# Reading a charged helical face: designing an antibody Fv against dynein light chain Tctex-type 1

A lone tryptophan stands out on this face of dynein light chain Tctex-type 1. Around it lie mostly lysines, glutamates and other polar residues, on helices and a neighboring loop. A binder here has to satisfy many charges while finding the few places where greasy contact is possible.

The target sequence is: MDENLNSIVSEETTFPVDDVSKIIKSAVEEVIERNTYQHSKVKQWSDKIVEQVLNHLKDLNKSFKYITTCVIMQKNGAGFHTASSCFWDPATDGSCTVRWENKSMYCIISVFGLAI

The starting Fv, heavy chain (HC) then light chain (LC), is: VH: DVQLQESGPSLVKPSQTLSLTCSVTGDSITYKYWSWIRKFPGNRLEYMGYVIYGNITSYNPSLKSRISITRDTSKNQYYLDLNSVTTEDTATYYCANLGRGYWGQGTLVTVSA VL: DIVLTQSPATLSVTPGNSVSLSCRASQSVGGFLHWYQQKSHESPRLLIKAADTLESGIPSRFSGSGSGTDFTLSINSVETEDFGMYFCQQSEKTNKTFGGGTKLEIK

Predicted starting complex, target first:
Amino acid sequence: MDENLNSIVSEETTFPVDDVSKIIKSAVEEVIERNTYQHSKVKQWSDKIVEQVLNHLKDLNKSFKYITTCVIMQKNGAGFHTASSCFWDPATDGSCTVRWENKSMYCIISVFGLAI
Amino acid sequence: DVQLQESGPSLVKPSQTLSLTCSVTGDSITYKYWSWIRKFPGNRLEYMGYVIYGNITSYNPSLKSRISITRDTSKNQYYLDLNSVTTEDTATYYCANLGRGYWGQGTLVTVSA
Amino acid sequence: DIVLTQSPATLSVTPGNSVSLSCRASQSVGGFLHWYQQKSHESPRLLIKAADTLESGIPSRFSGSGSGTDFTLSINSVETEDFGMYFCQQSEKTNKTFGGGTKLEIK
Repeated sequence: MDENLNSIVSEETTFPVDDVSKIIKSAVEEVIERNTYQHSKVKQWSDKIVEQVLNHLKDLNKSFKYITTCVIMQKNGAGFHTASSCFWDPATDGSCTVRWENKSMYCIISVFGLAI
Repeated sequence: DVQLQESGPSLVKPSQTLSLTCSVTGDSITYKYWSWIRKFPGNRLEYMGYVIYGNITSYNPSLKSRISITRDTSKNQYYLDLNSVTTEDTATYYCANLGRGYWGQGTLVTVSA
Repeated sequence: DIVLTQSPATLSVTPGNSVSLSCRASQSVGGFLHWYQQKSHESPRLLIKAADTLESGIPSRFSGSGSGTDFTLSINSVETEDFGMYFCQQSEKTNKTFGGGTKLEIK
């Protein structure tokens, strides 16, 4: 009984971590691959990445609310660490973080999905 | 080095479906944006649409009722289907990844009775 | 749709002189405006990405400027290999659009 209920729930309300990861990677590469860090442009880049990720998440046609964050950081030898924690429904809700980099910068994108 | 190559018929009759293949070598198509662009006589370029992972597409609204862009990652290919063509669809068709600046060599497709 | 209007439609220039090509957008595209060159019987070639970033392998005589709605491609000291069509293209919207092009020809 419980496994059949979990199967039904997982069809539409399970956070699609693999699809989300690939959507994030595609958006980052489309917007900033082959770019060198430029302080005057990182706002535009981060805003565009978040916009593209959210647009494509909508096209997955899943019953989720999404939160997307994007951090672009110049490679300059400084240490960096982030953490997050969520009070949510672990059976349906989830998150995905992609750490991307090129020669001059890091880009760290997180998507949090809350089932509706 | 990445190469894109279009293939398909050079002549299509009106009302038929134009079907083209783009073969990609030197990179995987899995994570990138893959587009079709066409150039009309008179040097006007028209963006047709793209496909990405998960078969998510975005199409030019003027073509949305007639266009389908699909992909096959096992063959590293993606495809254009344009339904119900007319002579106004005569153009050179390019496959491309616009963000990376990769373009195929283009293929001329003539729509003629 | 965002309409990109390029001017002039044709620009005649003697090699060695400098030129500027204009692209004007019907609404803001921010910095998401790109420049392509297309010579006869060739595929388009990306010259300038994101308004002002020179693509690798493109000669430094090419430069781009502008943001929002008004953009310029500049060619300092035009060479004979530079003749051909030049297109702007926006990526602010998912329905990307191209300008009508400027033909650069020998005077």

The tryptophan is Trp45. Residues are numbered sequentially along each chain shown, not by an antibody scheme. Binder residues carry HC or LC; residues without a chain label belong to the target. Every structure and every binding outcome here is computed, not observed at the bench. The starting design has no confident predicted pose, so its contacts can't be read.

## 1. LC G31E/F32Q

Problem: Evaluate the effect of LC G31E/F32Q on the binder's affinity for the target. Both mutations sit in CDR-L1: one gives a bare glycine an acidic side chain, the other swaps an aromatic ring for a polar amide.

Solution: Predicted affinity decreases, and the starting design remains the current lead. Neither version has a confident pose, so contacts can't explain the result or separate the two mutations.

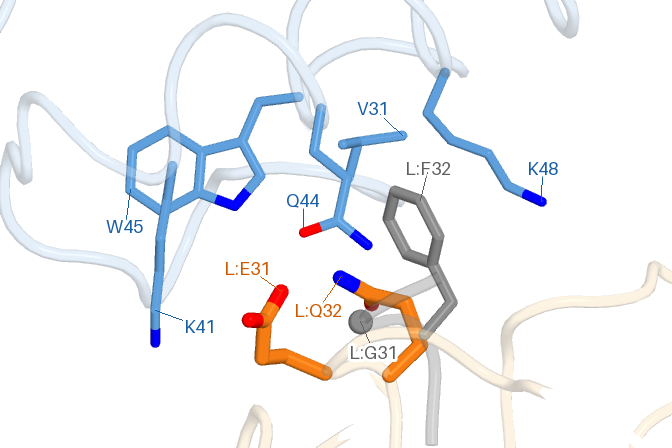
LC G31E and F32Q near Val31, Lys41, Gln44, Trp45 and Lys48, with old side chains in gray, new ones in orange and the target's residues in blue. In every panel, a dashed line is a polar contact in that particular model; a bond that most other predictions lack is treated as absent in the text.

## 2. HC Y33R/Y50K

Problem: Would the HC Y33R/Y50K variant be preferred over the current lead? It replaces tyrosines in CDR-H1 and CDR-H2 with long, positively charged side chains.

Solution: No, the current lead is predicted to bind better, and it stays. With no confident pose before or after, the contacts again give no reason. All we learn is that trading two aromatic rings for two positive charges is unfavorable as a pair.

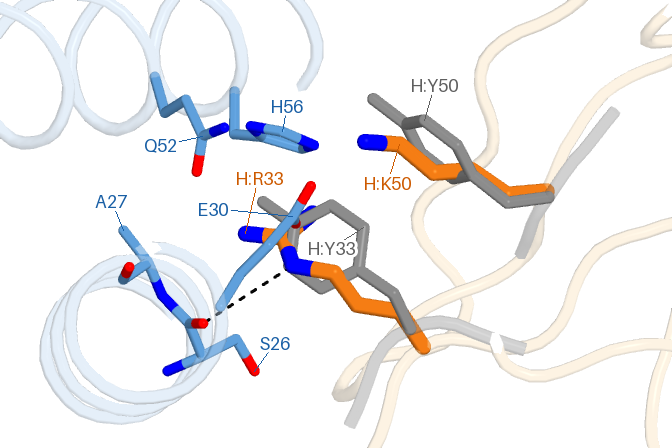
HC Y33R and Y50K, shown with Ser26, Ala27, Glu30, Gln52 and His56.

## 3. HC Y33M/LC E55L

Problem: If HC Y33M/LC E55L were made, would binding suffer? The first mutation puts a flexible, apolar side chain in CDR-H1; the second turns an acid in CDR-L2 into leucine.

Solution: No, binding is predicted to improve, and this variant becomes the current lead. A readable interface now appears: HC Met33 packs against Glu30, and LC Leu55 against Arg34. Both may be using the carbon-rich stretches of those charged side chains. The mutations came together, so neither can claim the gain.

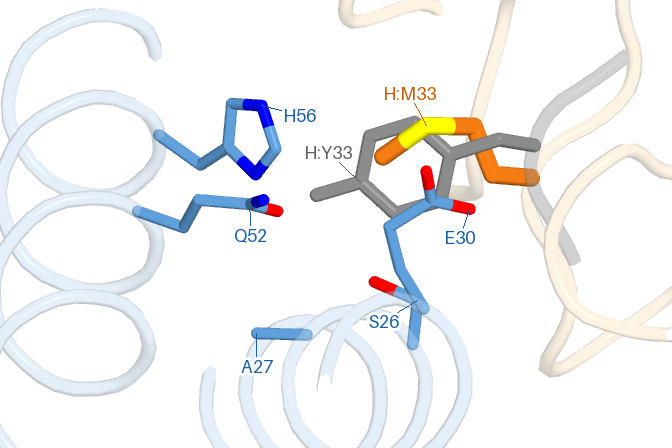
HC Y33M, shown with Ser26, Ala27, Glu30, Gln52 and His56.

## 4. LC E92W

Problem: If the LC E92W variant were made, would it lose grip on the target? A small acid in CDR-L3 becomes a large, neutral aromatic.

Solution: Yes, its grip is predicted to loosen greatly, so the current lead is unchanged. LC Glu92 forms a salt bridge with Lys48 and also a hydrogen bond to it through its own backbone. The tryptophan variant has no confident pose. A likely reason is that tryptophan cannot replace the negative charge facing this lysine.

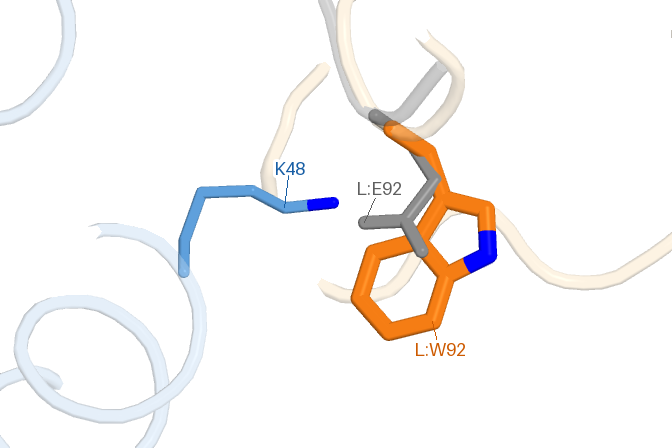
LC E92W, shown with Lys48.

## 5. HC G99A/LC G30L

Problem: With the HC G99A/LC G30L variant, does the binder become less sticky toward the target? Two glycines gain side chains, a methyl in CDR-H3 and a larger apolar group in CDR-L1.

Solution: No, it is predicted to become stickier, and it is the new current lead. HC Gly99 makes only slight contact with Glu30, Glu33 and Arg34, while HC Ala99 packs on Glu30. LC Gly30 just brushes Gln44, while LC Leu30 packs against it. The added apolar surface probably helps, though the two contributions can't be separated.

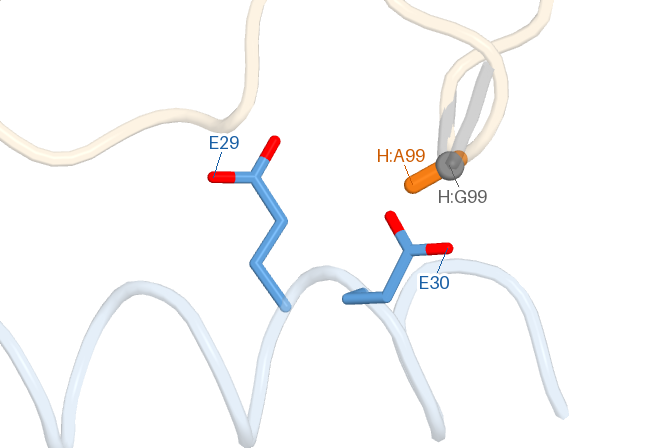
HC G99A, shown with Glu29 and Glu30.

## 6. LC D52S/L55E

Problem: Is the LC D52S/L55E variant predicted to be the better binder? Within CDR-L2, one position loses its acid and another gains one.

Solution: No, it is predicted to be worse, and the current lead stays. LC Asp52's salt bridge with Lys41 becomes a hydrogen bond from LC Ser52. LC Leu55's packing on Arg34 becomes a salt bridge from LC Glu55. HC Arg100 now sits near Arg34, a like charge, and HC Ile56 no longer packs on Leu60. Moving the acid does not appear to pay for what is lost, but the mutations remain entangled.

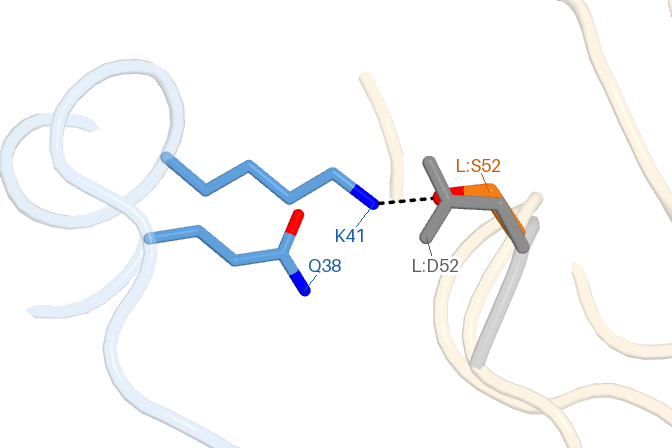
LC D52S, shown with Gln38 and Lys41.

## 7. HC G54K

Problem: Evaluate the effect of HC G54K on the binder's affinity for the target. A CDR-H2 glycine gains a long, positively charged side chain.

Solution: Predicted affinity increases, and the variant becomes the current lead. HC Gly54 has no steady contact with the target; HC Lys54 packs on Asp19 and forms a salt bridge with it. The backbone of HC Tyr31 also gains a hydrogen bond to Ser26, while HC Ile56 gives up its packing on Leu60. Pairing opposite charges is the likeliest source of the gain.

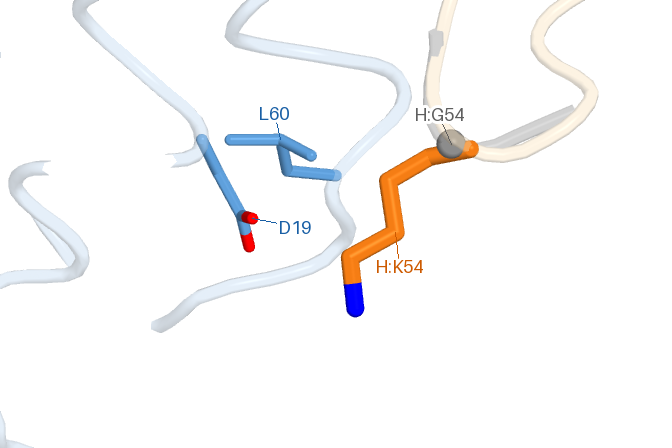
HC G54K, shown with Asp19 and Leu60.

## 8. LC K49Q/D52L

Problem: Would the LC K49Q/D52L variant be preferred over the current lead? It removes a positive charge from the framework and a negative one from CDR-L2.

Solution: No, the current lead is predicted to bind far better, and it stays. LC Lys49's side chain hydrogen-bonds to the backbone of Glu33; LC Gln49 packs on Arg34 instead. LC Asp52's salt bridge with Lys41 gives way to slight contact from LC Leu52. Nearby, LC Ala50 loses its backbone hydrogen bond to Lys41, and LC Thr53 switches its hydrogen bond from Gln38 to Asn35. Losing polar partners probably hurts, but the pair hides each mutation's share.

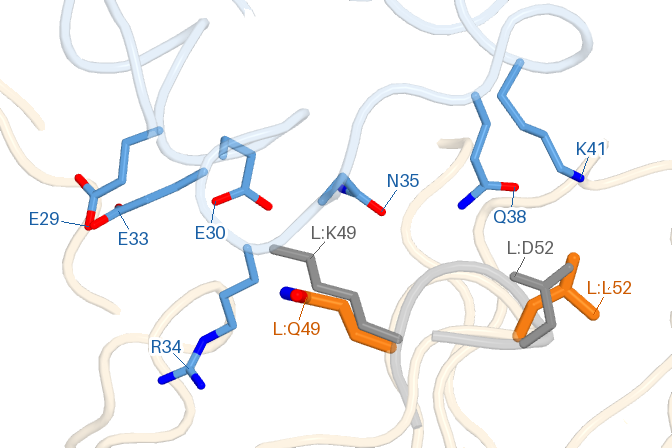
LC K49Q and D52L, shown with Glu29, Glu30, Glu33, Arg34, Asn35, Gln38 and Lys41.

## 9. LC L55N

Problem: If LC L55N were made, would binding to the target suffer? This single mutation in CDR-L2 exchanges an apolar side chain for a polar one.

Solution: Yes, binding is predicted to suffer, and the current lead stays. LC Leu55 packs on Arg34, whereas LC Asn55 makes only glancing contact. HC Arg100 moves in to pack on Arg34, but brings a like charge close. Asparagine's smaller apolar surface plausibly explains the loss.

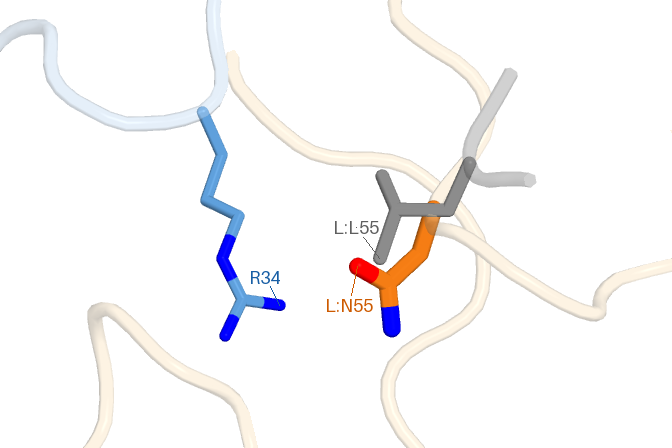
LC L55N, shown with Arg34.

## 10. LC F32I

Problem: If the LC F32I variant were made, would it lose grip on the target? The CDR-L1 residue stays apolar but loses its ring.

Solution: Yes, its grip is predicted to loosen greatly; the current lead is kept. LC Phe32 packs across Gln44, Trp45 and Lys48, and the isoleucine variant has no confident pose. Since both residues are greasy, the flat aromatic ring itself seems to matter beside the target's tryptophan.

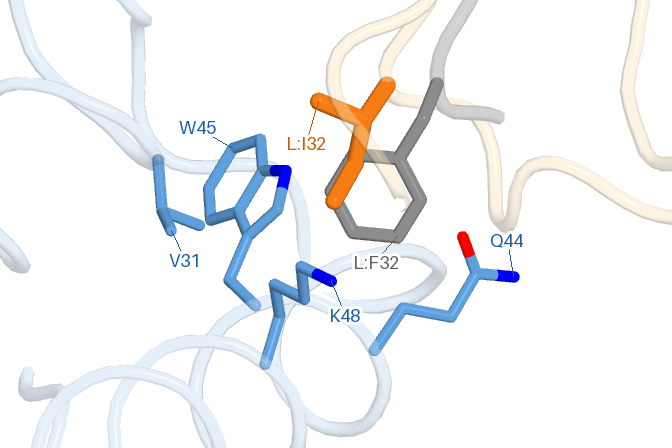
LC F32I, shown with Val31, Gln44, Trp45 and Lys48.

## 11. HC Y31F/LC L30F

Problem: With the HC Y31F/LC L30F variant, does the binder become less sticky toward the target? One mutation removes a hydroxyl in CDR-H1; the other adds a ring in CDR-L1.

Solution: Yes, it is predicted to be less sticky, so the current lead stands. HC Phe31 keeps the packing on Lys22 and Lys25, but the backbone hydrogen bond to Ser26 disappears. LC Leu30 packs on Gln44, while LC Phe30 scarcely reaches it. Either change could contribute.

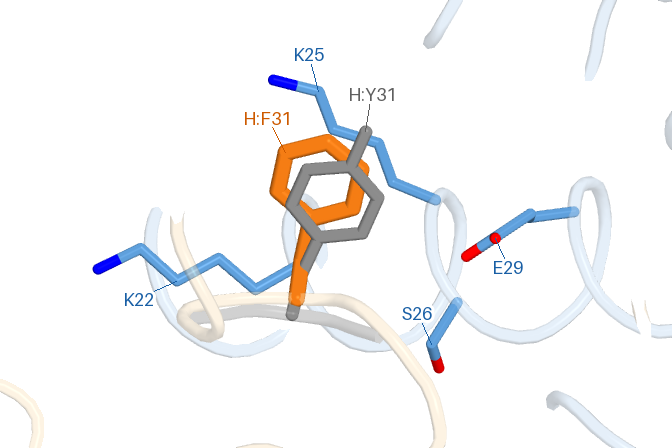
HC Y31F, shown with Lys22, Lys25, Ser26 and Glu29.

## 12. HC M33R

Problem: Is the HC M33R variant predicted to be the better binder? A neutral CDR-H1 side chain becomes a longer, positively charged one.

Solution: No, it is predicted to be much worse, and the current lead stays. Yet on paper the contacts improve: HC Arg33 keeps the packing on Glu30 and adds a salt bridge with it, plus a hydrogen bond to Gln52. The contacts therefore don't explain the loss. One possibility is the cost of stripping water from arginine's charge.

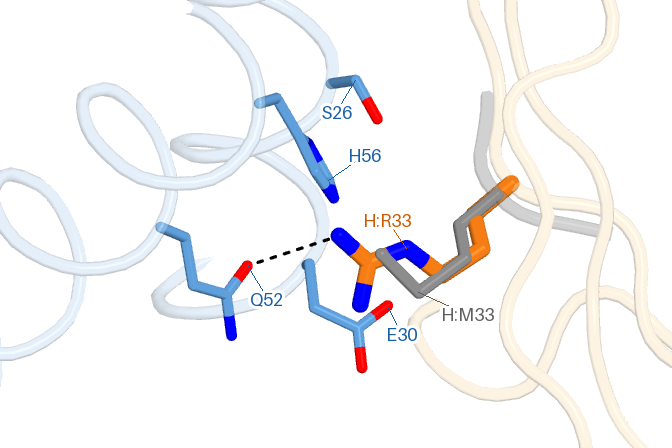
HC M33R, shown with Ser26, Glu30, Gln52 and His56.

## 13. HC K32R/I52T

Problem: Evaluate the effect of HC K32R/I52T on the binder's affinity for the target. The CDR-H1 mutation preserves positive charge; the CDR-H2 one shrinks an apolar side chain and makes it more polar.

Solution: Predicted affinity decreases sharply, leaving the current lead in place. HC Lys32 only grazes Ser26 and Glu29, while HC Arg32 packs on Glu29 and forms a salt bridge with it. Against that, HC Ile52's packing on His56 is replaced by slight contact between HC Thr52 and Ser26, and HC Thr30 stops packing on Lys22. The lost apolar contact is a plausible culprit, though not an isolated one.

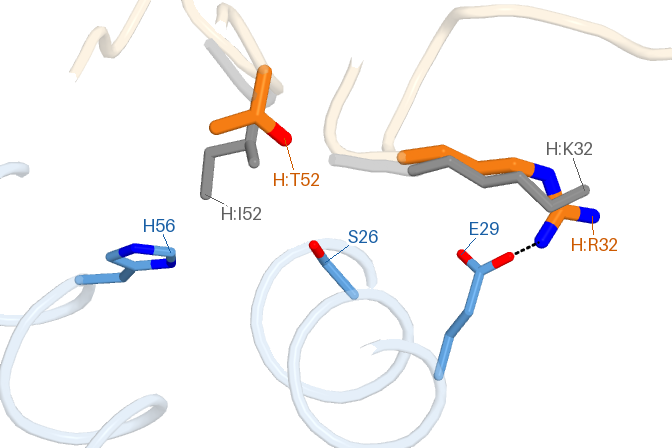
HC K32R and I52T, shown with Ser26, Glu29 and His56.

## 14. HC T30D/K32R

Problem: Would the HC T30D/K32R variant be preferred over the current lead? CDR-H1 gains an acid and exchanges one positive side chain for another.

Solution: Yes, it is predicted to bind better, and it becomes the current lead. HC Thr30's packing on Lys22 becomes a salt bridge from HC Asp30. HC Arg32 packs on Glu29 and bridges to it, where HC Lys32 made slight contact. HC Asn97 gains a hydrogen bond to Glu29, while HC Arg100 loses salt bridges with Glu29 and Glu33. Better charge matching likely helps, with credit shared.

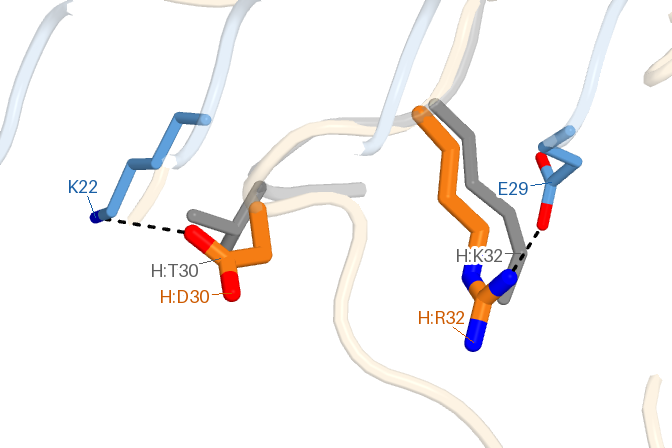
HC T30D and K32R, shown with Lys22 and Glu29.

## 15. HC Y31F/LC D52N

Problem: If HC Y31F/LC D52N were made, would binding to the target suffer? A hydroxyl leaves CDR-H1, and a CDR-L2 acid becomes its neutral amide.

Solution: No, binding is predicted to hold steady, and the current lead is retained. HC Phe31 preserves both the packing on Lys22 and Lys25 and the backbone hydrogen bond to Ser26. LC Asn52 keeps the hydrogen bond to Gln38 and replaces the salt bridge with Lys41 by a hydrogen bond. HC Arg100 gains salt bridges with Glu29 and Glu33, which may offset that lost charge pairing.

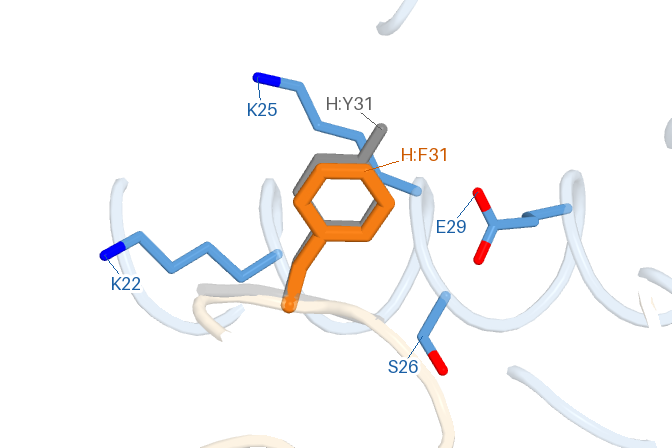
HC Y31F, shown with Lys22, Lys25, Ser26 and Glu29.

## 16. HC D30R/R32K

Problem: If the HC D30R/R32K variant were made, would it lose grip on the target? One CDR-H1 position reverses its charge; the other keeps its charge in a different side chain.

Solution: Yes, its grip is predicted to loosen, and the current lead stays. HC Asp30's salt bridge with Lys22 becomes a like-charge encounter. HC Lys32 still packs on Glu29 but loses the salt bridge. HC Arg100 regains salt bridges with Glu29 and Glu33 but no longer packs on Glu29, and HC Asn97 loses its hydrogen bond there. Repulsion at Lys22 is a likely contributor, though the mutations are not separated.

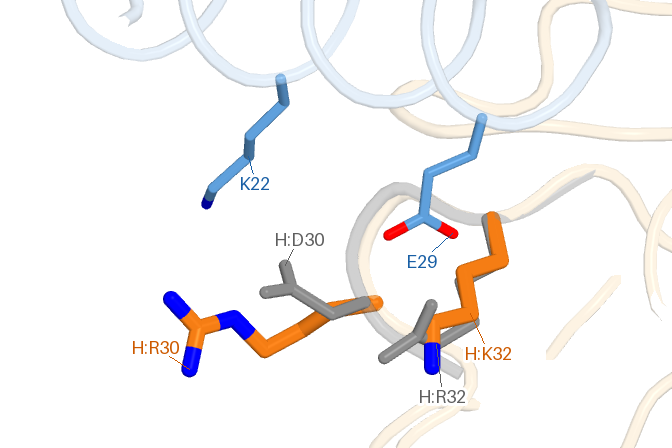
HC D30R and R32K, shown with Lys22 and Glu29.

## The final design

The best design overall is the HC T30D/K32R variant from section 14, which also carries HC Y33M, G54K and G99A and LC G30L and E55L. It is predicted to bind far better than the starting design, through a confident modelled interface.

The final sequence is: VH: DVQLQESGPSLVKPSQTLSLTCSVTGDSIDYRMWSWIRKFPGNRLEYMGYVIYKNITSYNPSLKSRISITRDTSKNQYYLDLNSVTTEDTATYYCANLARGYWGQGTLVTVSA VL: DIVLTQSPATLSVTPGNSVSLSCRASQSVLGFLHWYQQKSHESPRLLIKAADTLLSGIPSRFSGSGSGTDFTLSINSVETEDFGMYFCQQSEKTNKTFGGGTKLEIK

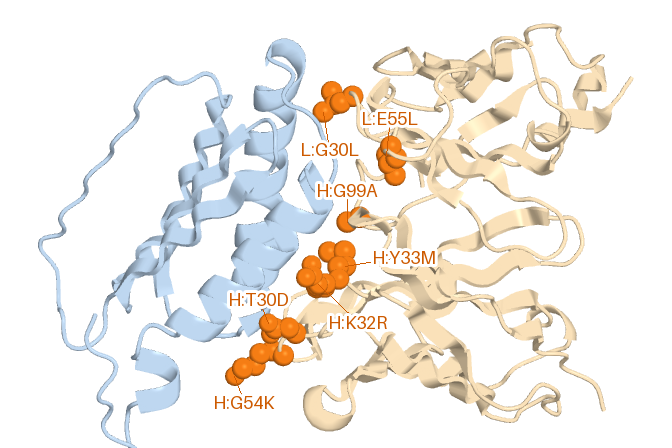
The whole final complex, with the target in pale blue, the binder in pale orange and the side chains that differ from the start as orange spheres.

## What this target wants from a binder

The predictions favor a binder that matches charges at the rim and keeps a few apolar anchors. The clearest evidence comes from single mutations. LC 32 wants phenylalanine against Gln44, Trp45 and Lys48; isoleucine is not enough. LC 92 wants glutamate for Lys48, HC 54 wants lysine for Asp19, and LC 55 prefers leucine over asparagine against Arg34. HC 33 favors methionine over arginine, even though arginine gains a salt bridge.

Other preferences rest on paired mutations and are less certain. HC 30 appears to suit an acid facing Lys22, and HC 32 an arginine facing Glu29. HC 52 probably needs isoleucine's apolar contact with His56. Leucine at LC 30 and alanine at HC 99 arrive together in an improved variant. LC 52 seems to want a partner for Lys41: aspartate serves, and asparagine is tolerated alongside HC Y31F, while serine and leucine appear only in weaker pairs.

What to avoid, on these predictions, is placing positive charge beside Lys22, trading the LC 32 ring for a plain aliphatic group, or assuming that an extra salt bridge always improves binding.